User: The target is TorD, a molecular chaperone from Gammaproteobacteria. The site is a mostly helical surface with adjoining loops, and the binder is a nanobody.

Target: MDMHEQATAVTSTAGSTVSGDTVPELRAQGAIHRLLARLLEQEIDADLLQLLRSDLREPLAAVGIGLDGLMPAAETTDGQILEALAEEYTGLLVAPGGVSPYFSVFETGCMFQHPCDRVVEAYHAAGWDYRRHYSGEFPDHIGTMLGFVGILFDAEADAREGITDADAEEIARQRTAFIVDLLAPWAPGWCRRAAQAALHPFYRQLLGLLEQMLWSEISALVDRRQLRDIQLSNRREPKKLDYNADFRKASGV

Starting nanobody: ELQLVESGGGLVQAGGSLTVSCAASGFIFRLDTLGWSRQAPGKERELVAYILPFGITYYEDTVKGRFTISRDNAKNTLYLQMNSLKPEDTAMYYCARKKLGRREWDYWGQGTQVTVSG

Structure prediction before any mutation:
Amino acid sequence: MDMHEQATAVTSTAGSTVSGDTVPELRAQGAIHRLLARLLEQEIDADLLQLLRSDLREPLAAVGIGLDGLMPAAETTDGQILEALAEEYTGLLVAPGGVSPYFSVFETGCMFQHPCDRVVEAYHAAGWDYRRHYSGEFPDHIGTMLGFVGILFDAEADAREGITDADAEEIARQRTAFIVDLLAPWAPGWCRRAAQAALHPFYRQLLGLLEQMLWSEISALVDRRQLRDIQLSNRREPKKLDYNADFRKASGV
Amino acid sequence: ELQLVESGGGLVQAGGSLTVSCAASGFIFRLDTLGWSRQAPGKERELVAYILPFGITYYEDTVKGRFTISRDNAKNTLYLQMNSLKPEDTAMYYCARKKLGRREWDYWGQGTQVTVSG
Repeated sequence: MDMHEQATAVTSTAGSTVSGDTVPELRAQGAIHRLLARLLEQEIDADLLQLLRSDLREPLAAVGIGLDGLMPAAETTDGQILEALAEEYTGLLVAPGGVSPYFSVFETGCMFQHPCDRVVEAYHAAGWDYRRHYSGEFPDHIGTMLGFVGILFDAEADAREGITDADAEEIARQRTAFIVDLLAPWAPGWCRRAAQAALHPFYRQLLGLLEQMLWSEISALVDRRQLRDIQLSNRREPKKLDYNADFRKASGV
Repeated sequence: ELQLVESGGGLVQAGGSLTVSCAASGFIFRLDTLGWSRQAPGKERELVAYILPFGITYYEDTVKGRFTISRDNAKNTLYLQMNSLKPEDTAMYYCARKKLGRREWDYWGQGTQVTVSG
């Protein structure tokens, strides 16, 4: 479900008039995280570029993301726009020479270390098969991890609507633990550094937004002492990928 | 510090229009859920409309089609445009905020009075 369809559905459910209805907000959170995951897990293709210019234009503008670098000009074709986006995506989100989008690499310099094992354990505990996603070989890629958060928002909404028999409070606890224990220690710091490295204005704006969203989510879930510890954790210098160390071992995951 | 300050209330004839505003400061305006509630004399406060990040809106049934919630992120201001006003819309109107993903509204303004005569 995309975000403009979510907005229409929320408006039509206003008939209840009951305060405290969280399902529309859970659906919105799910849709937002799925969009962010898509933008981080795959290149922007021609279809997505057209959505960014049309149905997604106003939602993104509402959070401060404009169309800079996404619009044709006299000397710039859609093909050239897509190529520039693909080059930036590769440099930031696939094989960066700088700040790596993988939890294990950010923490240790090596793929598939203990941080990745913790992420996979969380996926298994929730019964989620991450290998069916676009970045399925790399479970601790930030895009995959955000996609899982989106899935947990949707799963909580489903449980609260009675679509499933799942325990909504347990899903909310799993989502909180995943954000606080596995994303919070590194992901805002990665976002800040990746945004500073970004050359394309769309990715720079997107990564800045993601950092702010992560801080907002984290600050709602932890007390002041925990928040300070998380802020200090994100000030650490990240490790760089050692392409020769454990890369061959990790590729068998 | 977090502040929500409403303005624009007043007396209006039935069938008329009025816009109320809420100036916000001290938080990341564009990433929070913002809303309007109202409380008529002798009644419980009720949620009127809210707007989520990315522009998703929600309206109480009795105002849907007549009221429009919007926000201007450059001015950190939330609006409620009220058209086709009825005497039943007479109430104190309150601006509110909650963090994305939370159930509780954690900051409220002082309110602005809207009175619809006729």

Expert: None of these binders has been made or tested, so all structures and binding effects are predictions. Numbering runs sequentially along each chain rather than following an antibody scheme. Each variant is built from, and compared with, the working design, meaning the best so far.

User: Would T57N hurt the binder's grip?

Expert: Yes, it is predicted to weaken binding. Thr57 in CDR2 has no lasting target contact, yet with asparagine the nanobody cannot be placed reliably. The contacts don't explain this. Thr57 stays.

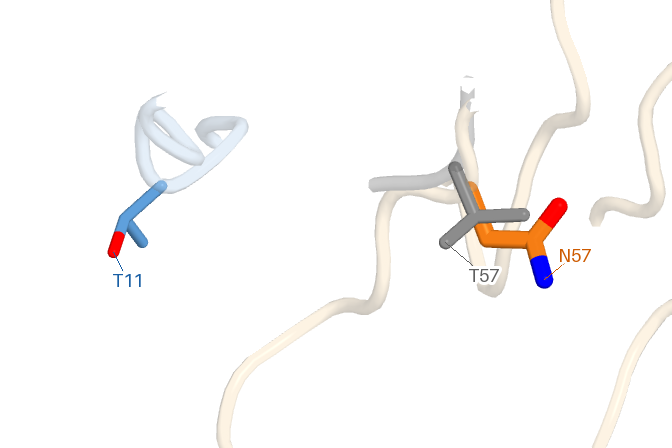
T57N with target Thr11, showing the old side chain in gray, the new in orange and the target in blue. Dashes in these pictures mark polar contacts in a single prediction; a bond that most other predictions lack is treated as absent in the text.

User: Would you expect R30Y to help the binder engage?

Expert: No, it is expected to hinder engagement. Arg30 in CDR1 rests against target Val63 and hydrogen-bonds to its backbone and to Gln212. Tyrosine leaves the binding position uncertain, perhaps because a rigid ring cannot reach both partners. Arg30 stays.

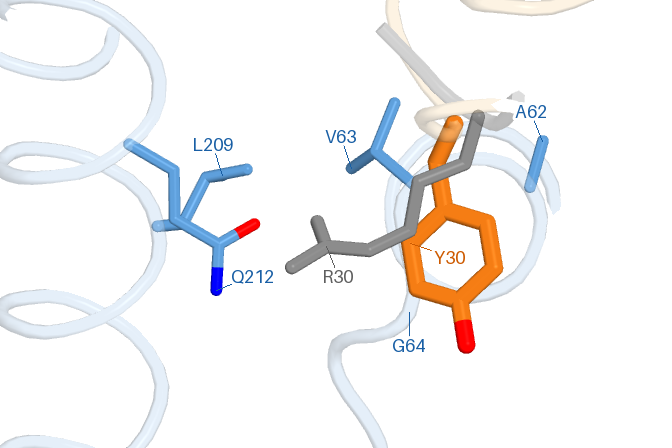
R30Y with target Val63, Leu209 and Gln212.

User: Any binding benefit from Y58V?

Expert: Yes, a predicted benefit. Tyr58 in CDR2 touches target Pro24, while valine meets both Pro24 and Val18. The nanobody shifts, and its Arg102 gains a hydrogen bond to the backbone of target Ser219. A compact side chain may let the target's loop settle closer. Y58V joins the working design.

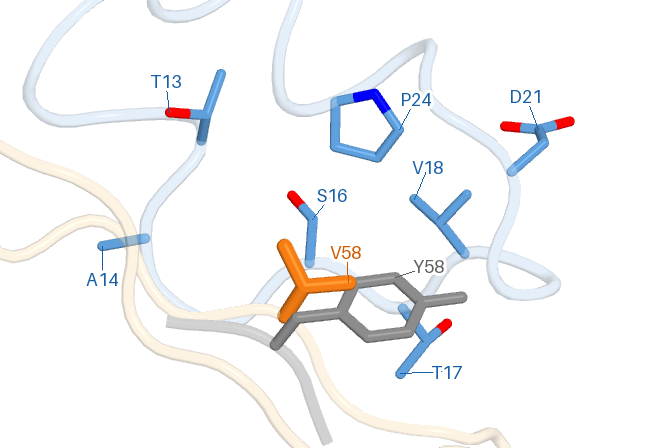
Y58V with target Val18 and Pro24.

User: Does L100Y favour or disfavour binding?

Expert: It strongly favours predicted binding. Leu100 in CDR3 lies against target Gln29, Met213, Ser216 and Glu217, with a backbone hydrogen bond to Ser216. Tyrosine keeps all this and adds a hydrogen bond to Glu217, so a ring tipped with a hydroxyl seems to suit this partly polar patch. Binder Phe29 also gains target Leu209, and binder Leu47 and Tyr50 reach target Val18, though binder Ile56 loosens from target Ala28. L100Y is kept.

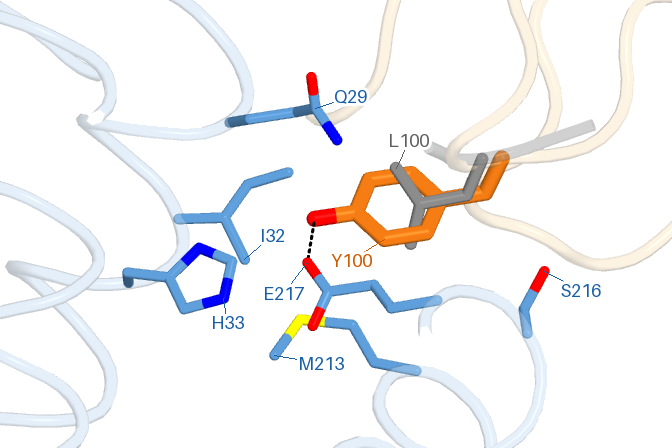
L100Y with target Gln29, Met213, Ser216 and Glu217.

User: Does binding get worse or better with I56F plus R102K?

Expert: Worse, the predictions suggest. Ile56 in CDR2 grazes target Val10, Ser12 and Ala28, and phenylalanine finds no stable partner. In CDR3, lysine keeps Arg102's contact with target Ala220 but loses the bond to Ser219. The nanobody shifts, and its Tyr50 leaves target Val18. Neither edit can be blamed alone, and both are dropped.

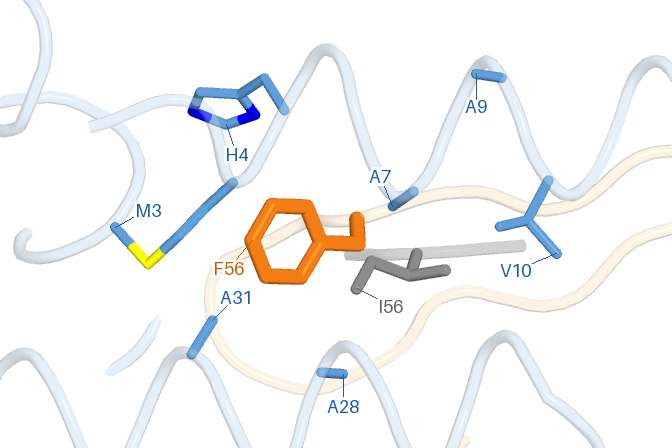
I56F with target Val10, Ala28 and Ala31.

User: Does L52K represent an improvement?

Expert: No, a large predicted regression. Leu52 in CDR2 nestles against target Pro24, Glu25 and Ala28, whereas lysine yields no dependable binding position. Burying a charge probably costs more than nearby Glu25 could repay. The edit is discarded.

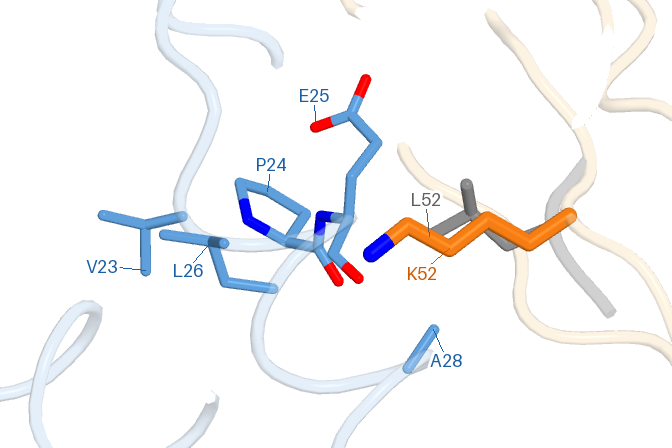
L52K laid onto the earlier design's pose, with target Pro24, Glu25 and Ala28.

User: Would L31V with Y100I hurt the grip?

Expert: Yes, modelled binding weakens sharply. Leu31 in CDR1 contacts target Val63, Leu209 and Met213, while valine reaches Gln212 and Met213. Ile100 keeps target Gln29 and Glu217 but loses Met213, Ser216 and the hydrogen bonds. The nanobody moves, and its Phe29 loses packing too. The smaller side chains may underfill this patch, though their effects can't be separated. Both are dropped.

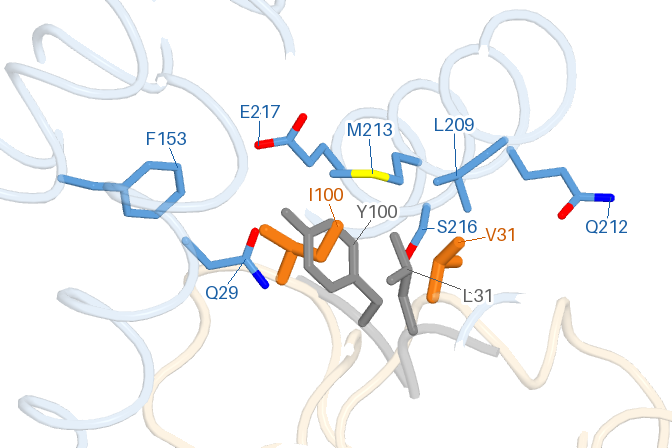
L31V and Y100I with target Gln29, Leu209, Met213 and Glu217.

User: Would you expect F29Y to help?

Expert: No, it is predicted to hinder engagement. Phe29 in CDR1 spans target Leu209, Gln212, Met213 and Ser216, but tyrosine retains only Gln212. The added hydroxyl may be hard to accommodate beside the nonpolar leucine and methionine. Phe29 stays.

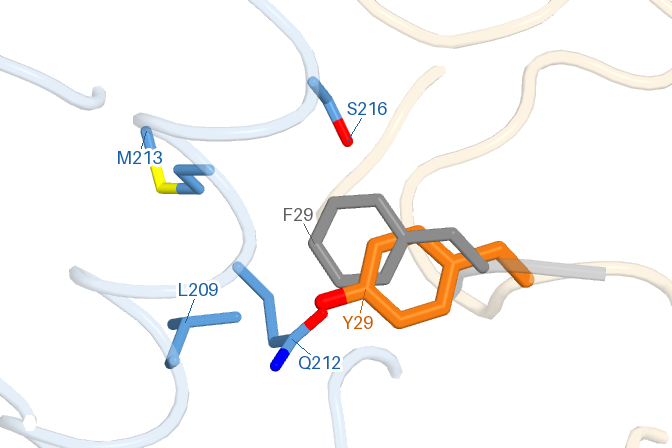
F29Y with target Leu209, Gln212, Met213 and Ser216.

User: Any benefit from V58G?

Expert: None, it's a large predicted liability. Val58 now sits against target Ser16, Thr17, Val18 and Pro24, whereas glycine only brushes Ser16 and Val18. Since valine also beats tyrosine, this position seems to need moderate bulk. Val58 stays.

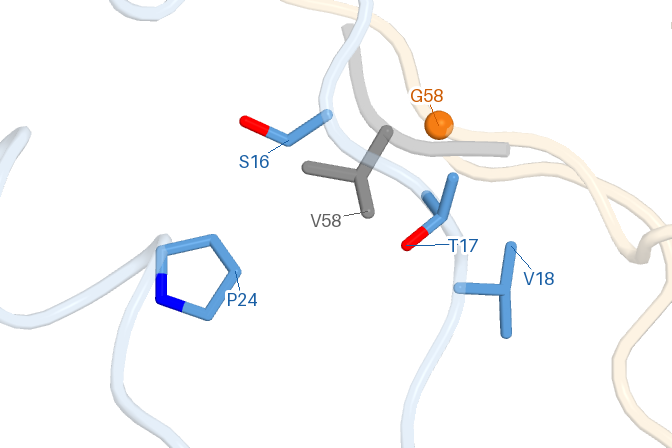
V58G with target Ser16, Thr17, Val18 and Pro24.

User: Comment on whether K98R with G101W favours binding.

Expert: The pair disfavours computed binding. In CDR3, arginine preserves Lys98's salt bridge to target Glu25. Gly101 skims target Gln29 and Ala220, while tryptophan leans on Glu217. The nanobody shifts, its Phe29 losing target Leu209 and Met213, and its Leu31 losing target Val63. Extra bulk in CDR3 may unseat CDR1. Neither edit is kept.

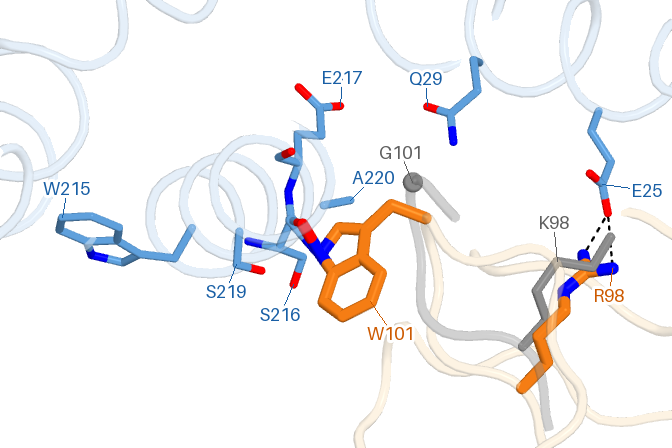
K98R and G101W with target Glu25, Gln29, Glu217 and Ala220.

User: Is binding worse or better with L52I plus P53F?

Expert: Better, by prediction. Ile52 keeps leucine's contacts with target Pro24 and Glu25 but gives up Ala28. Next to it in CDR2, Pro53 touches only target Ile32, whereas phenylalanine covers Ala28, Gln29, Ile32 and Val63. New hydrogen bonds link binder Thr33 to target Glu25, and binder Tyr50 to the backbone of target Asp21. Fuller hydrophobic coverage plausibly helps, but the credit belongs to the pair. Both enter the working design.

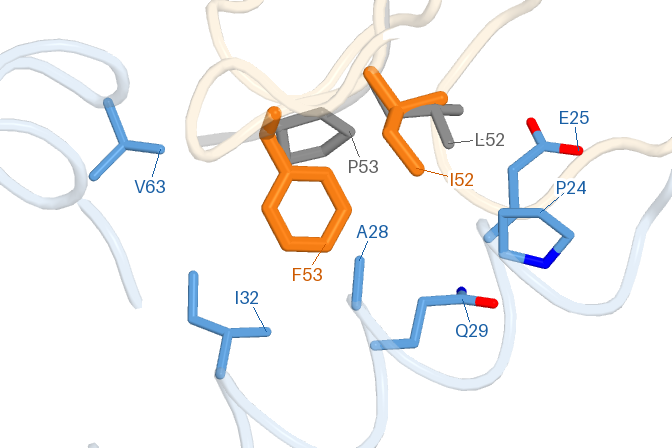
L52I and P53F with target Pro24, Ala28, Ile32 and Val63.

User: Is R102I an improvement?

Expert: No, predicted binding is about the same. Isoleucine keeps Arg102's contact with target Ala220 and loses the bond to the Ser219 backbone. Binder Arg30 gains hydrogen bonds to target Val63 and Gln212, which may compensate. The working design retains Arg102.

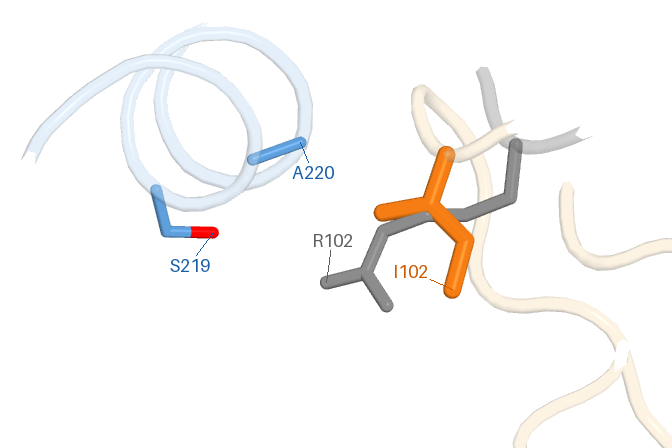
R102I with target Ser219 and Ala220.

User: Would I52N hurt the grip?

Expert: Yes, it is expected to weaken binding greatly. Ile52 presses on target Pro24 and Glu25, while asparagine hardly reaches Pro24 and Ala28. The nanobody shifts, and its Leu31, Phe53 and Phe54 each give up a contact. As with lysine, a polar group seems a poor substitute for hydrocarbon here. Ile52 stays.

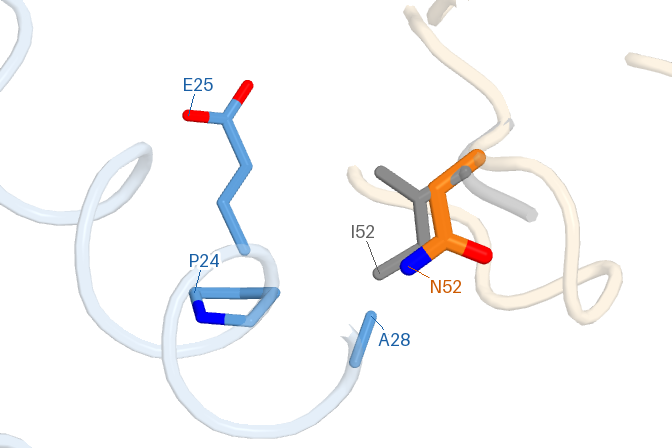
I52N with target Pro24, Glu25 and Ala28.

User: Would you expect T33R with I56W to help?

Expert: No, the pair is predicted to hinder engagement. In CDR1, arginine turns Thr33's hydrogen bond with target Glu25 into a salt bridge. Ile56 only grazes target Ala28, whereas tryptophan contacts Val10, Ser12, Ala14, Arg27 and Ala28, hydrogen-bonding to the backbone of the first two. However, binder Asn73 and Tyr100 lose their hydrogen bonds to target Ala62 and Ser216, respectively. Those losses may outweigh the gains, though the contacts don't settle it. Both edits are dropped.

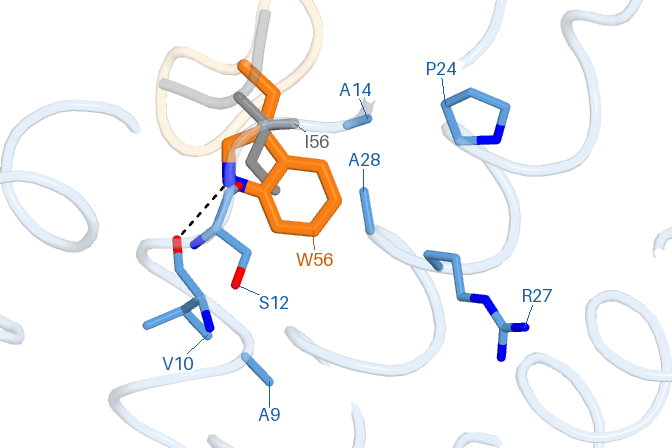
I56W with target Val10, Ser12, Arg27 and Ala28.

User: Any benefit from F53I?

Expert: No predicted benefit, and no clear harm. Isoleucine keeps Phe53's contacts with target Ala28, Gln29 and Ile32, missing only Val63. A sizeable hydrophobic side chain appears sufficient, aromatic or not. Phe53 stays.

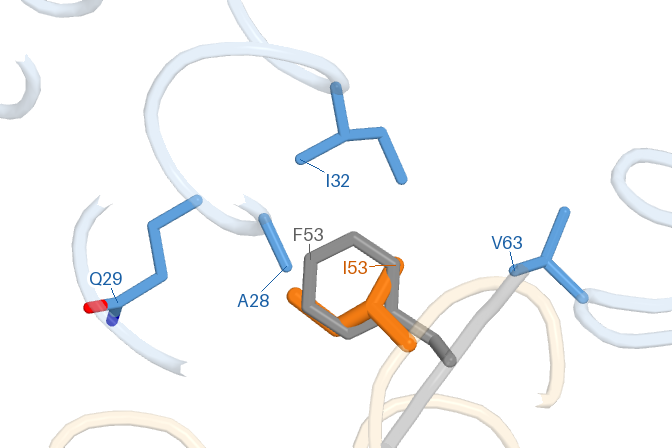
F53I with target Ala28, Gln29, Ile32 and Val63.

User: Does F53G favour or disfavour binding?

Expert: It disfavours modelled binding. Glycine holds none of Phe53's contacts with target Ala28, Gln29, Ile32 and Val63. Together with the isoleucine result, this suggests that the patch needs covering. The working design is unchanged.

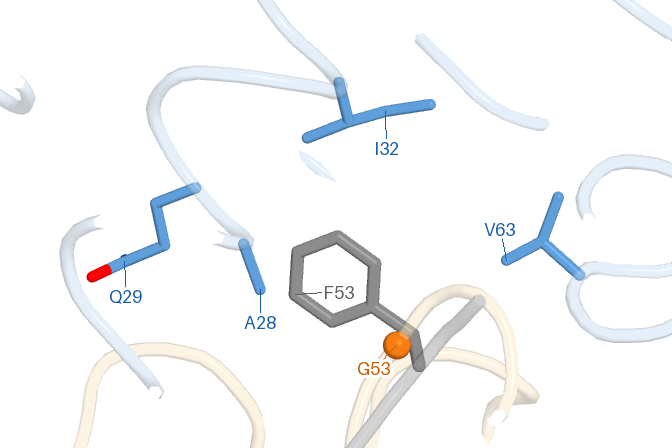
F53G with target Ala28, Gln29, Ile32 and Val63.

User: Does binding get worse or better with V58Y plus Y100L?

Expert: Much worse, according to the predictions. Both edits restore starting residues. Tyr58 loses valine's contact with target Pro24. Leu100 still meets target Gln29, Met213 and Ser216, but lacks tyrosine's packing and hydrogen bond with Glu217. The loss can't be divided between them, though it agrees with the earlier single edits. Val58 and Tyr100 stay.

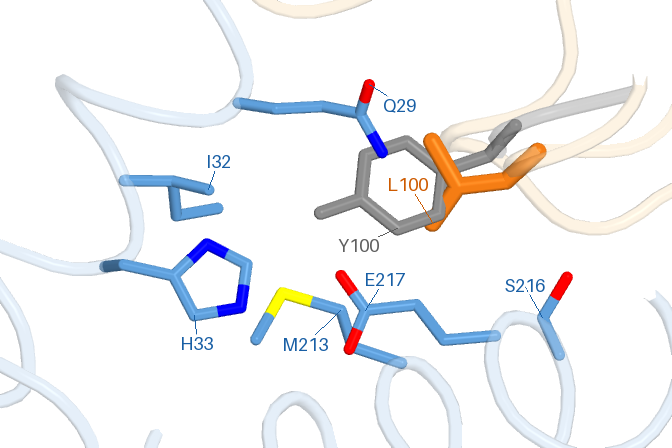
Y100L with target Gln29, Met213, Ser216 and Glu217.

User: Which design is best overall?

Expert: The one carrying L52I, P53F, Y58V and L100Y. It is predicted to bind far better than the start, with a confidently modelled interface.

Final nanobody: ELQLVESGGGLVQAGGSLTVSCAASGFIFRLDTLGWSRQAPGKERELVAYIIFFGITVYEDTVKGRFTISRDNAKNTLYLQMNSLKPEDTAMYYCARKKYGRREWDYWGQGTQVTVSG

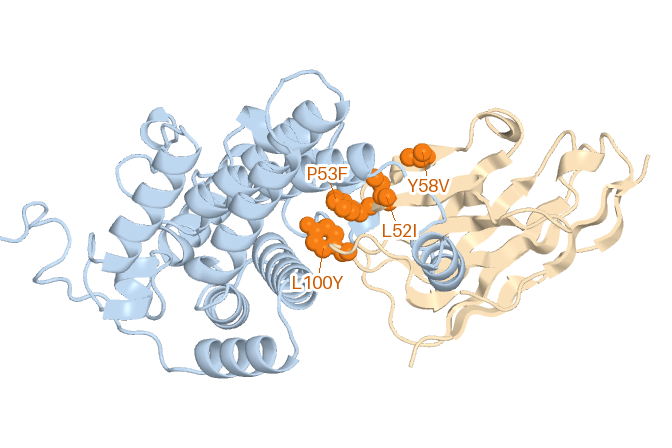
The final complex, with the target pale blue, the binder pale orange and side chains that differ from the start as orange spheres.

User: What does this target want from a binder?

Expert: The predictions favour well-fitted hydrophobic side chains edged by polar contacts. In CDR2, that means leucine or isoleucine at 52 against target Pro24 and Glu25, phenylalanine or isoleucine at 53 over target Ala28 and Ile32, and a compact valine at 58. In CDR1, they favour Phe29 against target Leu209 and Met213, and Arg30 beside target Val63. In CDR3, they favour Tyr100, which both packs and hydrogen-bonds to target Glu217.

Binder Leu31 and Phe54 add packing, and binder Lys98 pairs with target Glu25, though no variant isolates their contributions. Position 102 accepts arginine or isoleucine.

The predictions argue against polar or charged residues at 52, glycine at 53 or 58, tyrosine at 29, 30 or 58, and asparagine at 57. Large aromatics at 56 or 101 also fare poorly, although they appear only in paired edits. New contacts seem most useful when the rest of the interface stays well seated.